# Reading a nanobody interface, one mutant at a time

Target, an ABM domain-containing protein from Actinomycetota: MAGFVQIIEMKTSRYDEVDKLTDEWRAQTQGRRATGRAMVTKDRDTPNTYVVVVEFPSHEAAMKNNDLPETAQFAEQMAKLCDAPPTFRNLDLEKVESD

Starting nanobody: QVQLQESGGGLVQAGGSLRLSCAASGSIKSNYYMGWYRQAPGKQRELVAVILGDYIYYADSVKGRFTISRDNAKNTVYLQMDSLRPEDTAVYYCNARTPTGYLEEYWGQGTQVTVSS

Computed backbone of the complex, before any changes:
Amino acid sequence: MAGFVQIIEMKTSRYDEVDKLTDEWRAQTQGRRATGRAMVTKDRDTPNTYVVVVEFPSHEAAMKNNDLPETAQFAEQMAKLCDAPPTFRNLDLEKVESD
Amino acid sequence: QVQLQESGGGLVQAGGSLRLSCAASGSIKSNYYMGWYRQAPGKQRELVAVILGDYIYYADSVKGRFTISRDNAKNTVYLQMDSLRPEDTAVYYCNARTPTGYLEEYWGQGTQVTVSS
């Protein structure tokens, strides 16, 4: 069960390139990065707006990804594909409810 | 403990220039975003500029007048502010954060910039 969730908002007309860049980073960091479920969504109401929900076991797990040597270049290149730097929310998981 | 220390603020006439500096402690790594925000009285804090590696972003209100730069050897970020206007009057805050999403984020204490007409 994930204990930490990151919400990432990006405004971009270049999502296909963002997706490819993310795949490259994932390949480069295979075996060394924290893993968790990621859900990529496109905002129905706001054009070119994507919201990614990433689950991590903990804040510490997310920090391991941030400390990888490949991550700064990935973040730099990602920001270049967006209209402005992506925005983030950092959330502690309080409860999970399901039917 | 102070992680970011701004300097270079002050009073300047409209059309003048100032250069802000922000020295970062060693715990703020060269792979962190660094940047400048500002807050005028009664206003929300707003992003002015940010730098990570070759990536630089400026708010529309300062494009062409302000220049951000970074010296990794000194772990210092600079904001050169040219063609200053009275509406640039604010407290300017240095900011540093991890490249993916503010997992660690640091703010300076701020430095006052006052632009008189």

The site combines helical residues of the target (H59, A62, M63, N66 and much of T71 to K80), strand residues (F4, Q6, F88, N90) and a loop (D83 to P85). Numbering runs sequentially along each chain and follows no antibody scheme.

All structures and outcomes here are predictions from a model, and none has been measured. Each mutant is built on the best design so far and compared with it, and substitutions are always in the binder.

## P99F + L103F

In CDR3, P99 rests against target N66 and A72. L103 contacts target F4, A62 and M63 and makes a backbone hydrogen bond to target H59. Does this pair cost us any binding?

Result: Yes, predicted binding is lost. F99 moves to target A75, M78 and F88. F103 touches more residues, but its hydrogen bond disappears, as does the one from binder Y102 to target N90. The two rings probably displace the loop, though their effects cannot be separated.

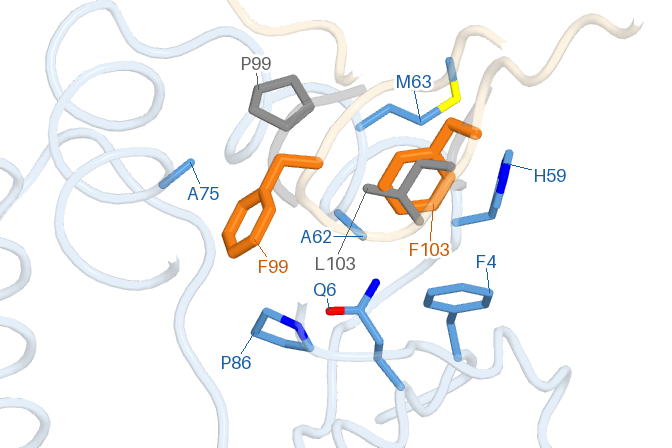
P99F + L103F near target F4, H59, M63 and A75, with old side chains gray, new ones orange and target residues blue. Only one of the repeated predictions is pictured each time, with dashes for its possible hydrogen bonds; a bond that most other predictions lack is treated as absent in the text.

## G53L

G53, in CDR2, only grazes target E76. Does leucine weaken or strengthen binding?

Result: It strengthens predicted binding, and we keep G53L. L53 lies against target A72, Q73 and E76, while binder N31 loses its packing on A72. Leucine seems to cover helix surface that glycine leaves bare.

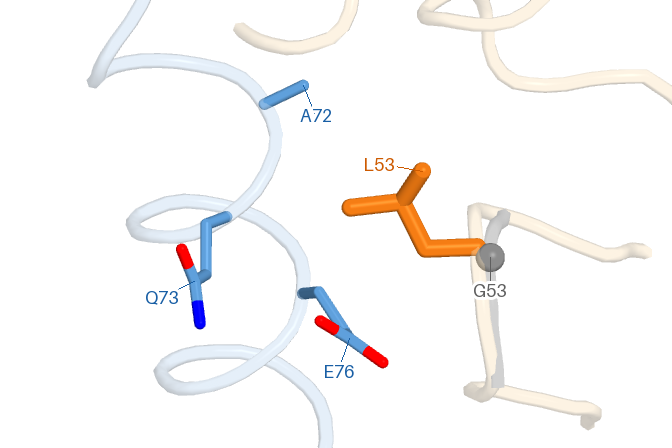
G53L beside target A72, Q73 and E76.

## Y33R + L103I

Y33, in CDR1, brushes target A75, A79 and P85. L103 sits among target F4, H59, A62 and M63. True or false: this pair changes binding very little.

Result: False; modelled binding deteriorates. I103 keeps the same partners, and R33 merely skims target P85. A charge may suit this nonpolar patch poorly, but the contacts offer no clear explanation.

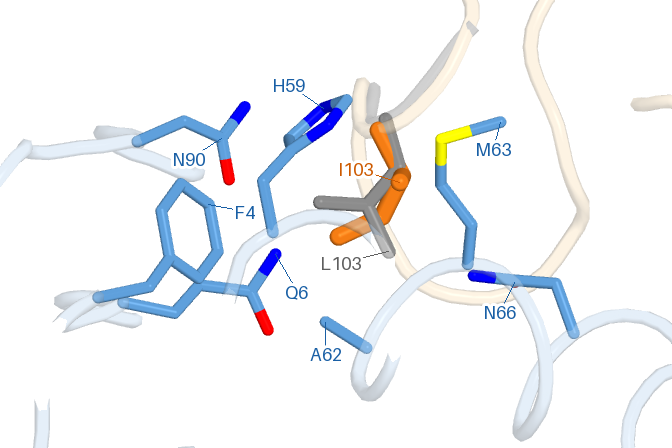
L103I among target F4, H59, A62 and M63.

## Y57V

Y57, in CDR2, leans on target A84 and P85. Where does Y57V land relative to the best design so far?

Result: Far below it in the predictions. V57 makes no lasting target contact, and small gains elsewhere do not compensate. Valine is probably too short to reach a loop that the tyrosine ring covers.

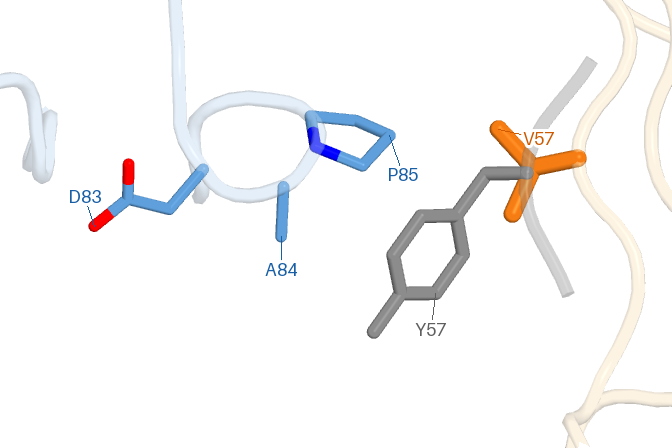
Y57V next to target D83, A84 and P85.

## G101L

The backbone of G101, in CDR3, hydrogen-bonds to target Q6 and N90. Which label fits G101L: beneficial, detrimental or neutral?

Result: Strongly detrimental to predicted binding. L101 contacts target Q6 and F88, but both hydrogen bonds are gone. A side chain likely keeps the backbone from settling against the strands.

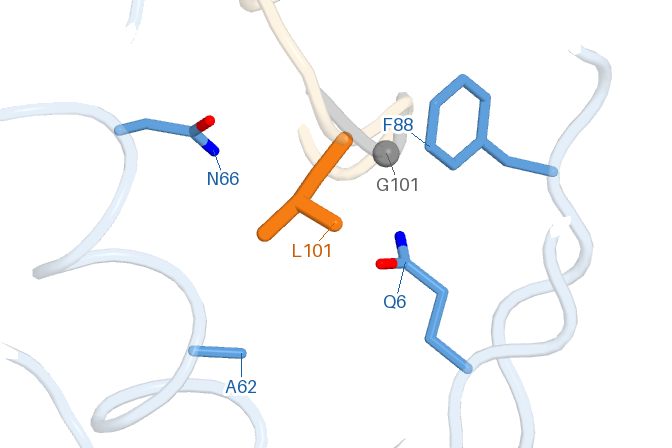
G101L with target Q6, A62, N66 and F88.

## L53H + T98H

L53 covers target A72, Q73 and E76, and T98 in CDR3 touches target M63 and N66. Do two histidines cost us anything?

Result: Yes, a great deal of predicted binding. H53 hydrogen-bonds to target E76 and H98 to the target N66 backbone. However, the packing at binder position 53 goes, along with the backbone bond from binder D54 to target E76. The new bonds apparently cannot repay these losses, and either substitution could be responsible.

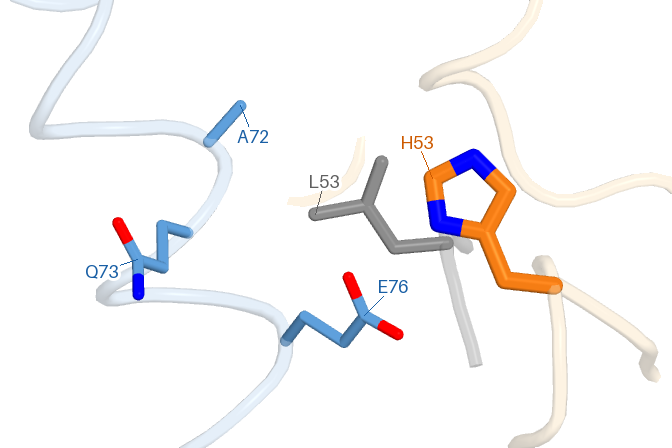
L53H beside target A72, Q73 and E76.

## T100L

T100, in CDR3, touches target T71 and hydrogen-bonds to target N66 through both backbone and side chain. Does leucine weaken or strengthen binding?

Result: Computed binding strengthens, so T100L is carried forward. L100 retains the backbone bond and the contact with target T71, and now reaches target F74. Burying a nonpolar group by that ring seems worth more than the hydroxyl's hydrogen bond.

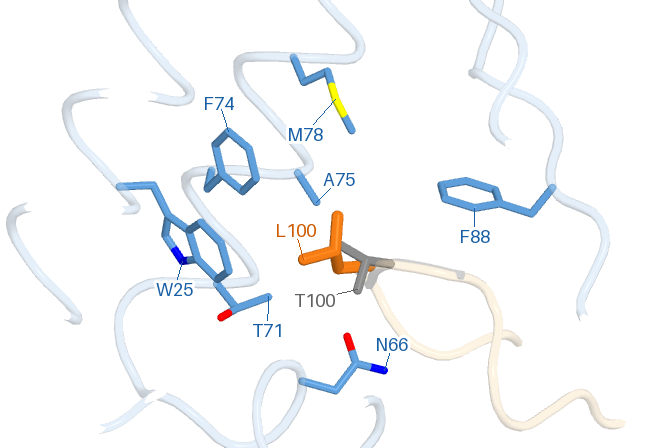
T100L among target N66, T71, F74, M78 and F88.

## P99W + L103V

P99 contacts target N66 and A72, while L103 nestles among target F4, H59, A62 and M63. True or false: this pair makes little difference.

Result: False; predicted binding deteriorates sharply. W99 moves to target A75, M78, P86 and F88. V103 abandons the leucine's partners for target F88 and N90. Together the substitutions appear to shift CDR3 out of register.

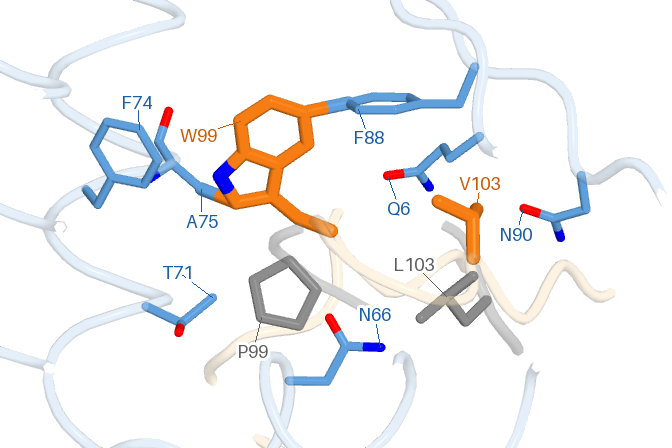
P99W + L103V with target N66, A75, F88 and N90.

## G101M

G101 offers its backbone to target Q6 and N90. Where does a mutant with flexible, unbranched methionine land?

Result: It is predicted to land far below the best design so far. M101 keeps the bond to target Q6 and reaches target F56, but loses the bond to target N90. Even a flexible side chain seems to disturb the backbone's fit.

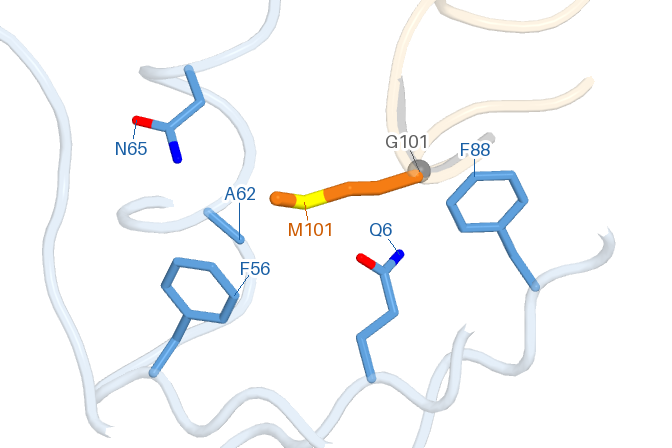
G101M with target Q6, F56 and F88.

## P99D + L100K

P99 meets target N66 and A72. L100 contacts target T71 and F74 and bonds to target N66 through its backbone. Are two charges here beneficial, detrimental or neutral?

Result: Highly detrimental in the model. D99 retains only target N66, and K100 gives up the leucine's contacts for a salt bridge with target D67. A surface ion pair, competing with water, is probably a poor trade for nonpolar burial, although either substitution may contribute.

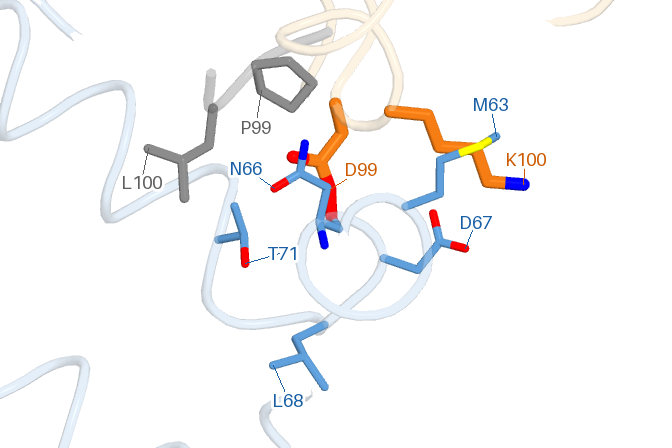
P99D + L100K near target N66, D67 and T71, with the old binder laid onto the new pose.

## L103R + E104R

L103 occupies the patch around target F4, H59, A62 and M63, and its neighbor E104 touches target M63. Do two arginines cost us any binding?

Result: Yes, the predicted loss is large. R103 only brushes target H59, M63 and N90, and R104 finds no stable partner. This largely nonpolar patch likely accommodates charge poorly, though neither arginine is tested alone.

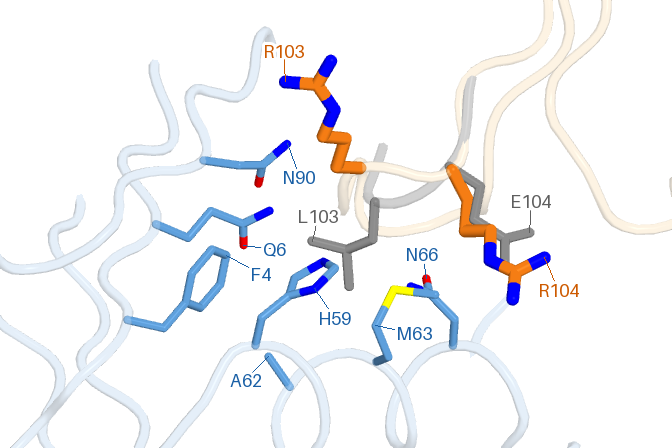
L103R + E104R near target F4, H59, M63 and N90.

## P99L

P99 lies against target N66 and A72. Does replacing it alone with leucine weaken or strengthen binding?

Result: It weakens predicted binding. Yet L99 contacts target T71, A72 and A75 and gains a backbone bond to target N66, so contacts do not explain the drop. Proline may help by holding the loop in shape, which would fit every mutant that replaces it.

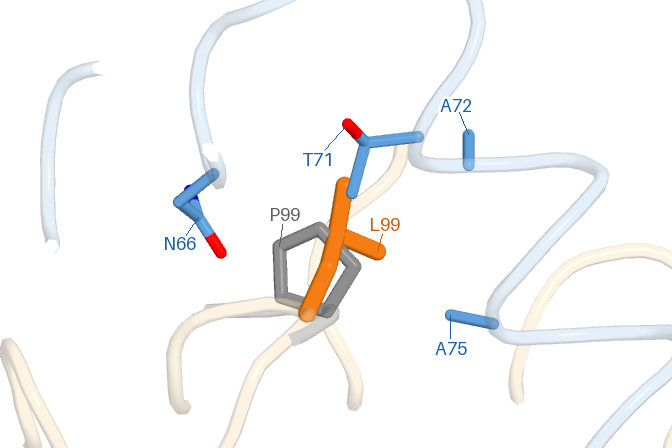
P99L with target N66, T71, A72 and A75.

## G101R

The G101 backbone bonds to target Q6 and N90. True or false: a long, polar arginine here changes binding very little.

Result: False; expected binding falls steeply. R101 touches target F88 and makes neither bond. Leucine, methionine and arginine all lose the bond to target N90, which suggests a lack of room or a need for glycine's backbone freedom.

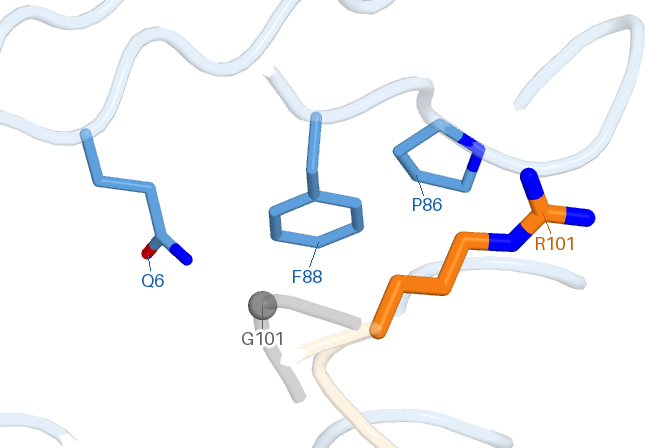
G101R with target Q6, P86 and F88.

## R97H + Y102P

In CDR3, R97 has no persistent target contact. Y102 rests on target F88, hydrogen-bonds to the target P86 backbone, and bonds through its own backbone to target N90. Where does this mutant land?

Result: Above the best design so far in predicted binding, so we keep both substitutions. P102 preserves the contacts with target F88 and N90, and H97 stays clear of the target. No new contact explains the gain. Proline may stiffen the loop usefully, but neither substitution can be credited alone.

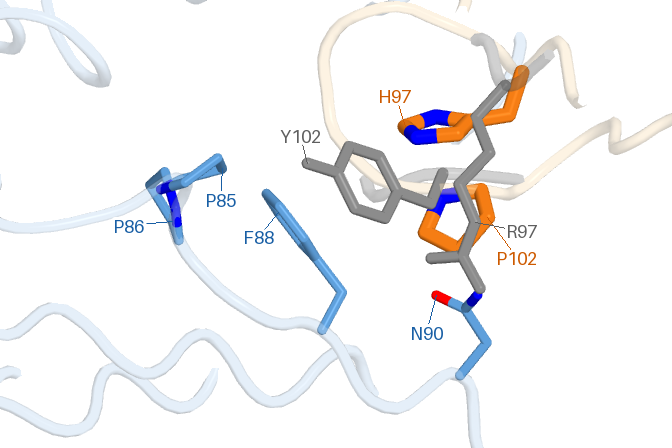
R97H + Y102P with target P85, P86, F88 and N90.

## D54N

D54, in CDR2, makes a backbone hydrogen bond to target E76, with their negative charges close together. Is D54N beneficial, detrimental or neutral?

Result: Neutral in the predictions, and D54 stays. N54 keeps the bond and removes the like-charge pairing, so that repulsion probably costs little.

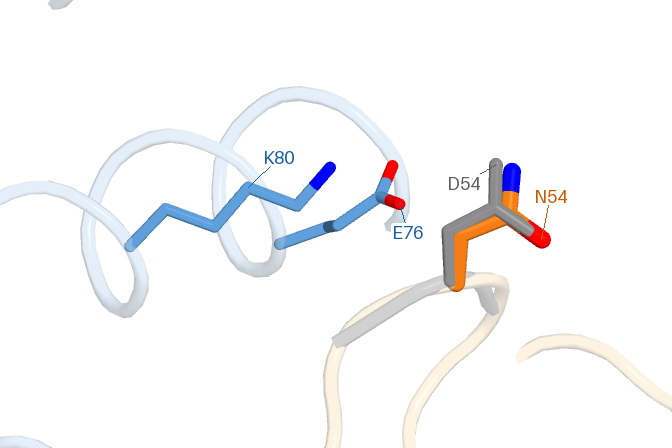
D54N near target E76 and K80.

## L52V + L53I

In CDR2, L52 contacts target A75 and E76, and L53 contacts target A72, Q73 and E76. Do these conservative substitutions cost us anything?

Result: Yes, modelled binding drops heavily. V52 hardly reaches target E76, and I53 loses target Q73. Side chains that branch close to the backbone may fit this helix less well, though the shares of the two are unknown.

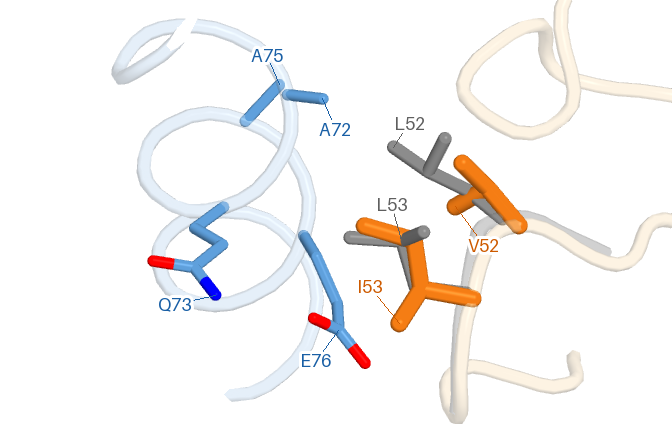
L52V + L53I against target A72, Q73, A75 and E76.

## L53R

L53 spans target A72, Q73 and E76. Does arginine weaken or strengthen binding?

Result: Neither; predicted binding is steady, and L53 stays. R53 keeps all three contacts and adds a salt bridge with target E76. Its hydrocarbon stem probably stands in for leucine, with little net benefit from the charge.

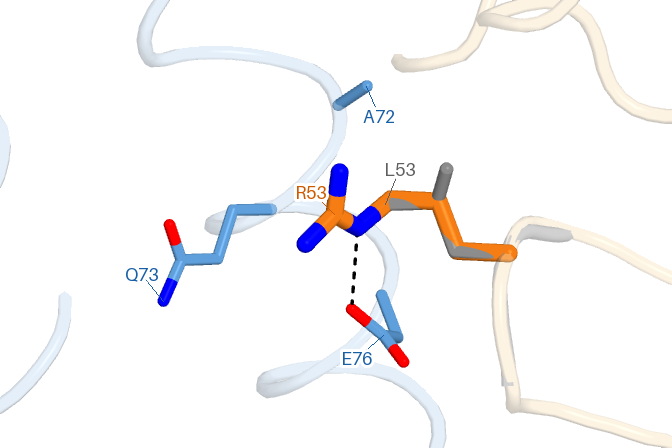
L53R beside target A72, Q73 and E76.

## Y55D + L100I

Y55, in CDR2, covers target A79, K80 and P85. L100 now contacts target T71, F74 and F88, with backbone bonds to target Q6 and N66. True or false: this pair changes binding very little.

Result: False; the prediction is far worse. The model cannot place this binder reliably, so we have no new contacts to interpret. Losing the aromatic ring, reshaping the leucine, or both could be the cause.

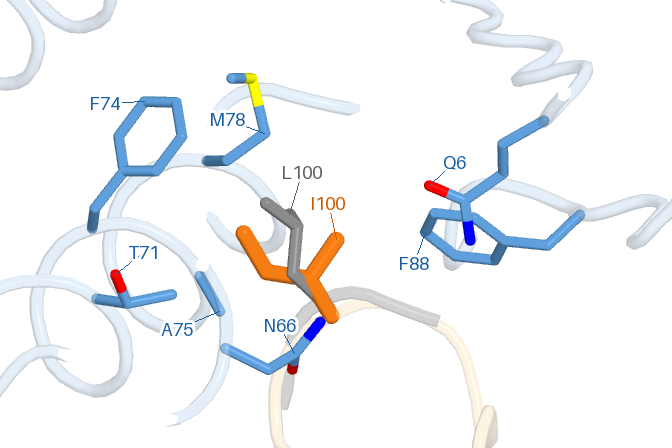
L100I with target N66, T71, F74 and F88.

## N31S

N31, in CDR1, makes only glancing contact with target A72. Where does N31S land?

Result: On par with the best design so far in predicted binding, and N31 stays. S31 touches the same residue just as lightly, suggesting a peripheral position.

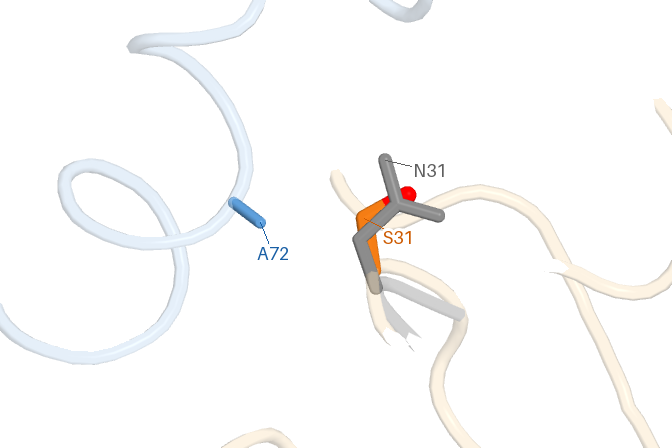
N31S near target A72.

## The best design overall

G53L + T100L + R97H + Y102P gives a design predicted to bind far better than the starting nanobody, with a confidently modelled interface.

Final sequence: QVQLQESGGGLVQAGGSLRLSCAASGSIKSNYYMGWYRQAPGKQRELVAVILLDYIYYADSVKGRFTISRDNAKNTVYLQMDSLRPEDTAVYYCNAHTPLGPLEEYWGQGTQVTVSS

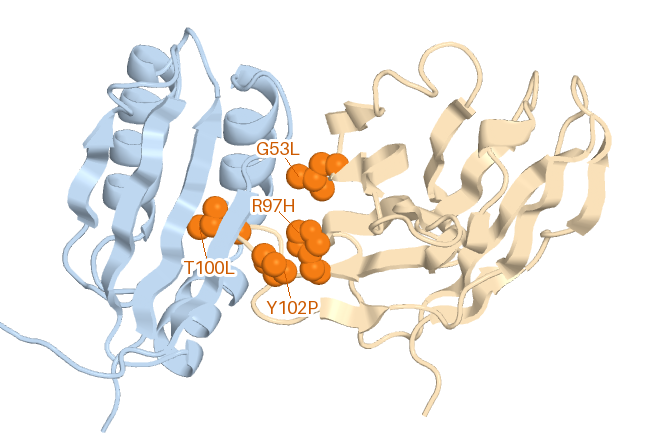
The final complex, with the target pale blue, the binder pale orange and side chains that differ from the start as orange spheres.

## What this target wants

In CDR2, the predictions favor side chains long enough to cover the target's helix from A72 to E76: L52, with leucine or arginine at 53. Beside them, binder Y55 and Y57 lay aromatic rings over the target surface around P85. Binder positions 31 and 54 tolerate the small polar swaps tried.

In CDR3, they favor nonpolar anchors, with L100 against target T71, F74 and F88, and L103 against target F4, H59, A62 and M63. The loop does best with P99, G101 and the R97H + Y102P pair, which probably help position its backbone for hydrogen bonds to target Q6, N66 and N90.

The predictions argue against adding bulk at binder position 101, replacing P99, shortening Y57, or trading nonpolar packing for charge. Extra contacts, hydrogen bonds and salt bridges bring no dependable predicted gain, especially when they disturb an existing fit.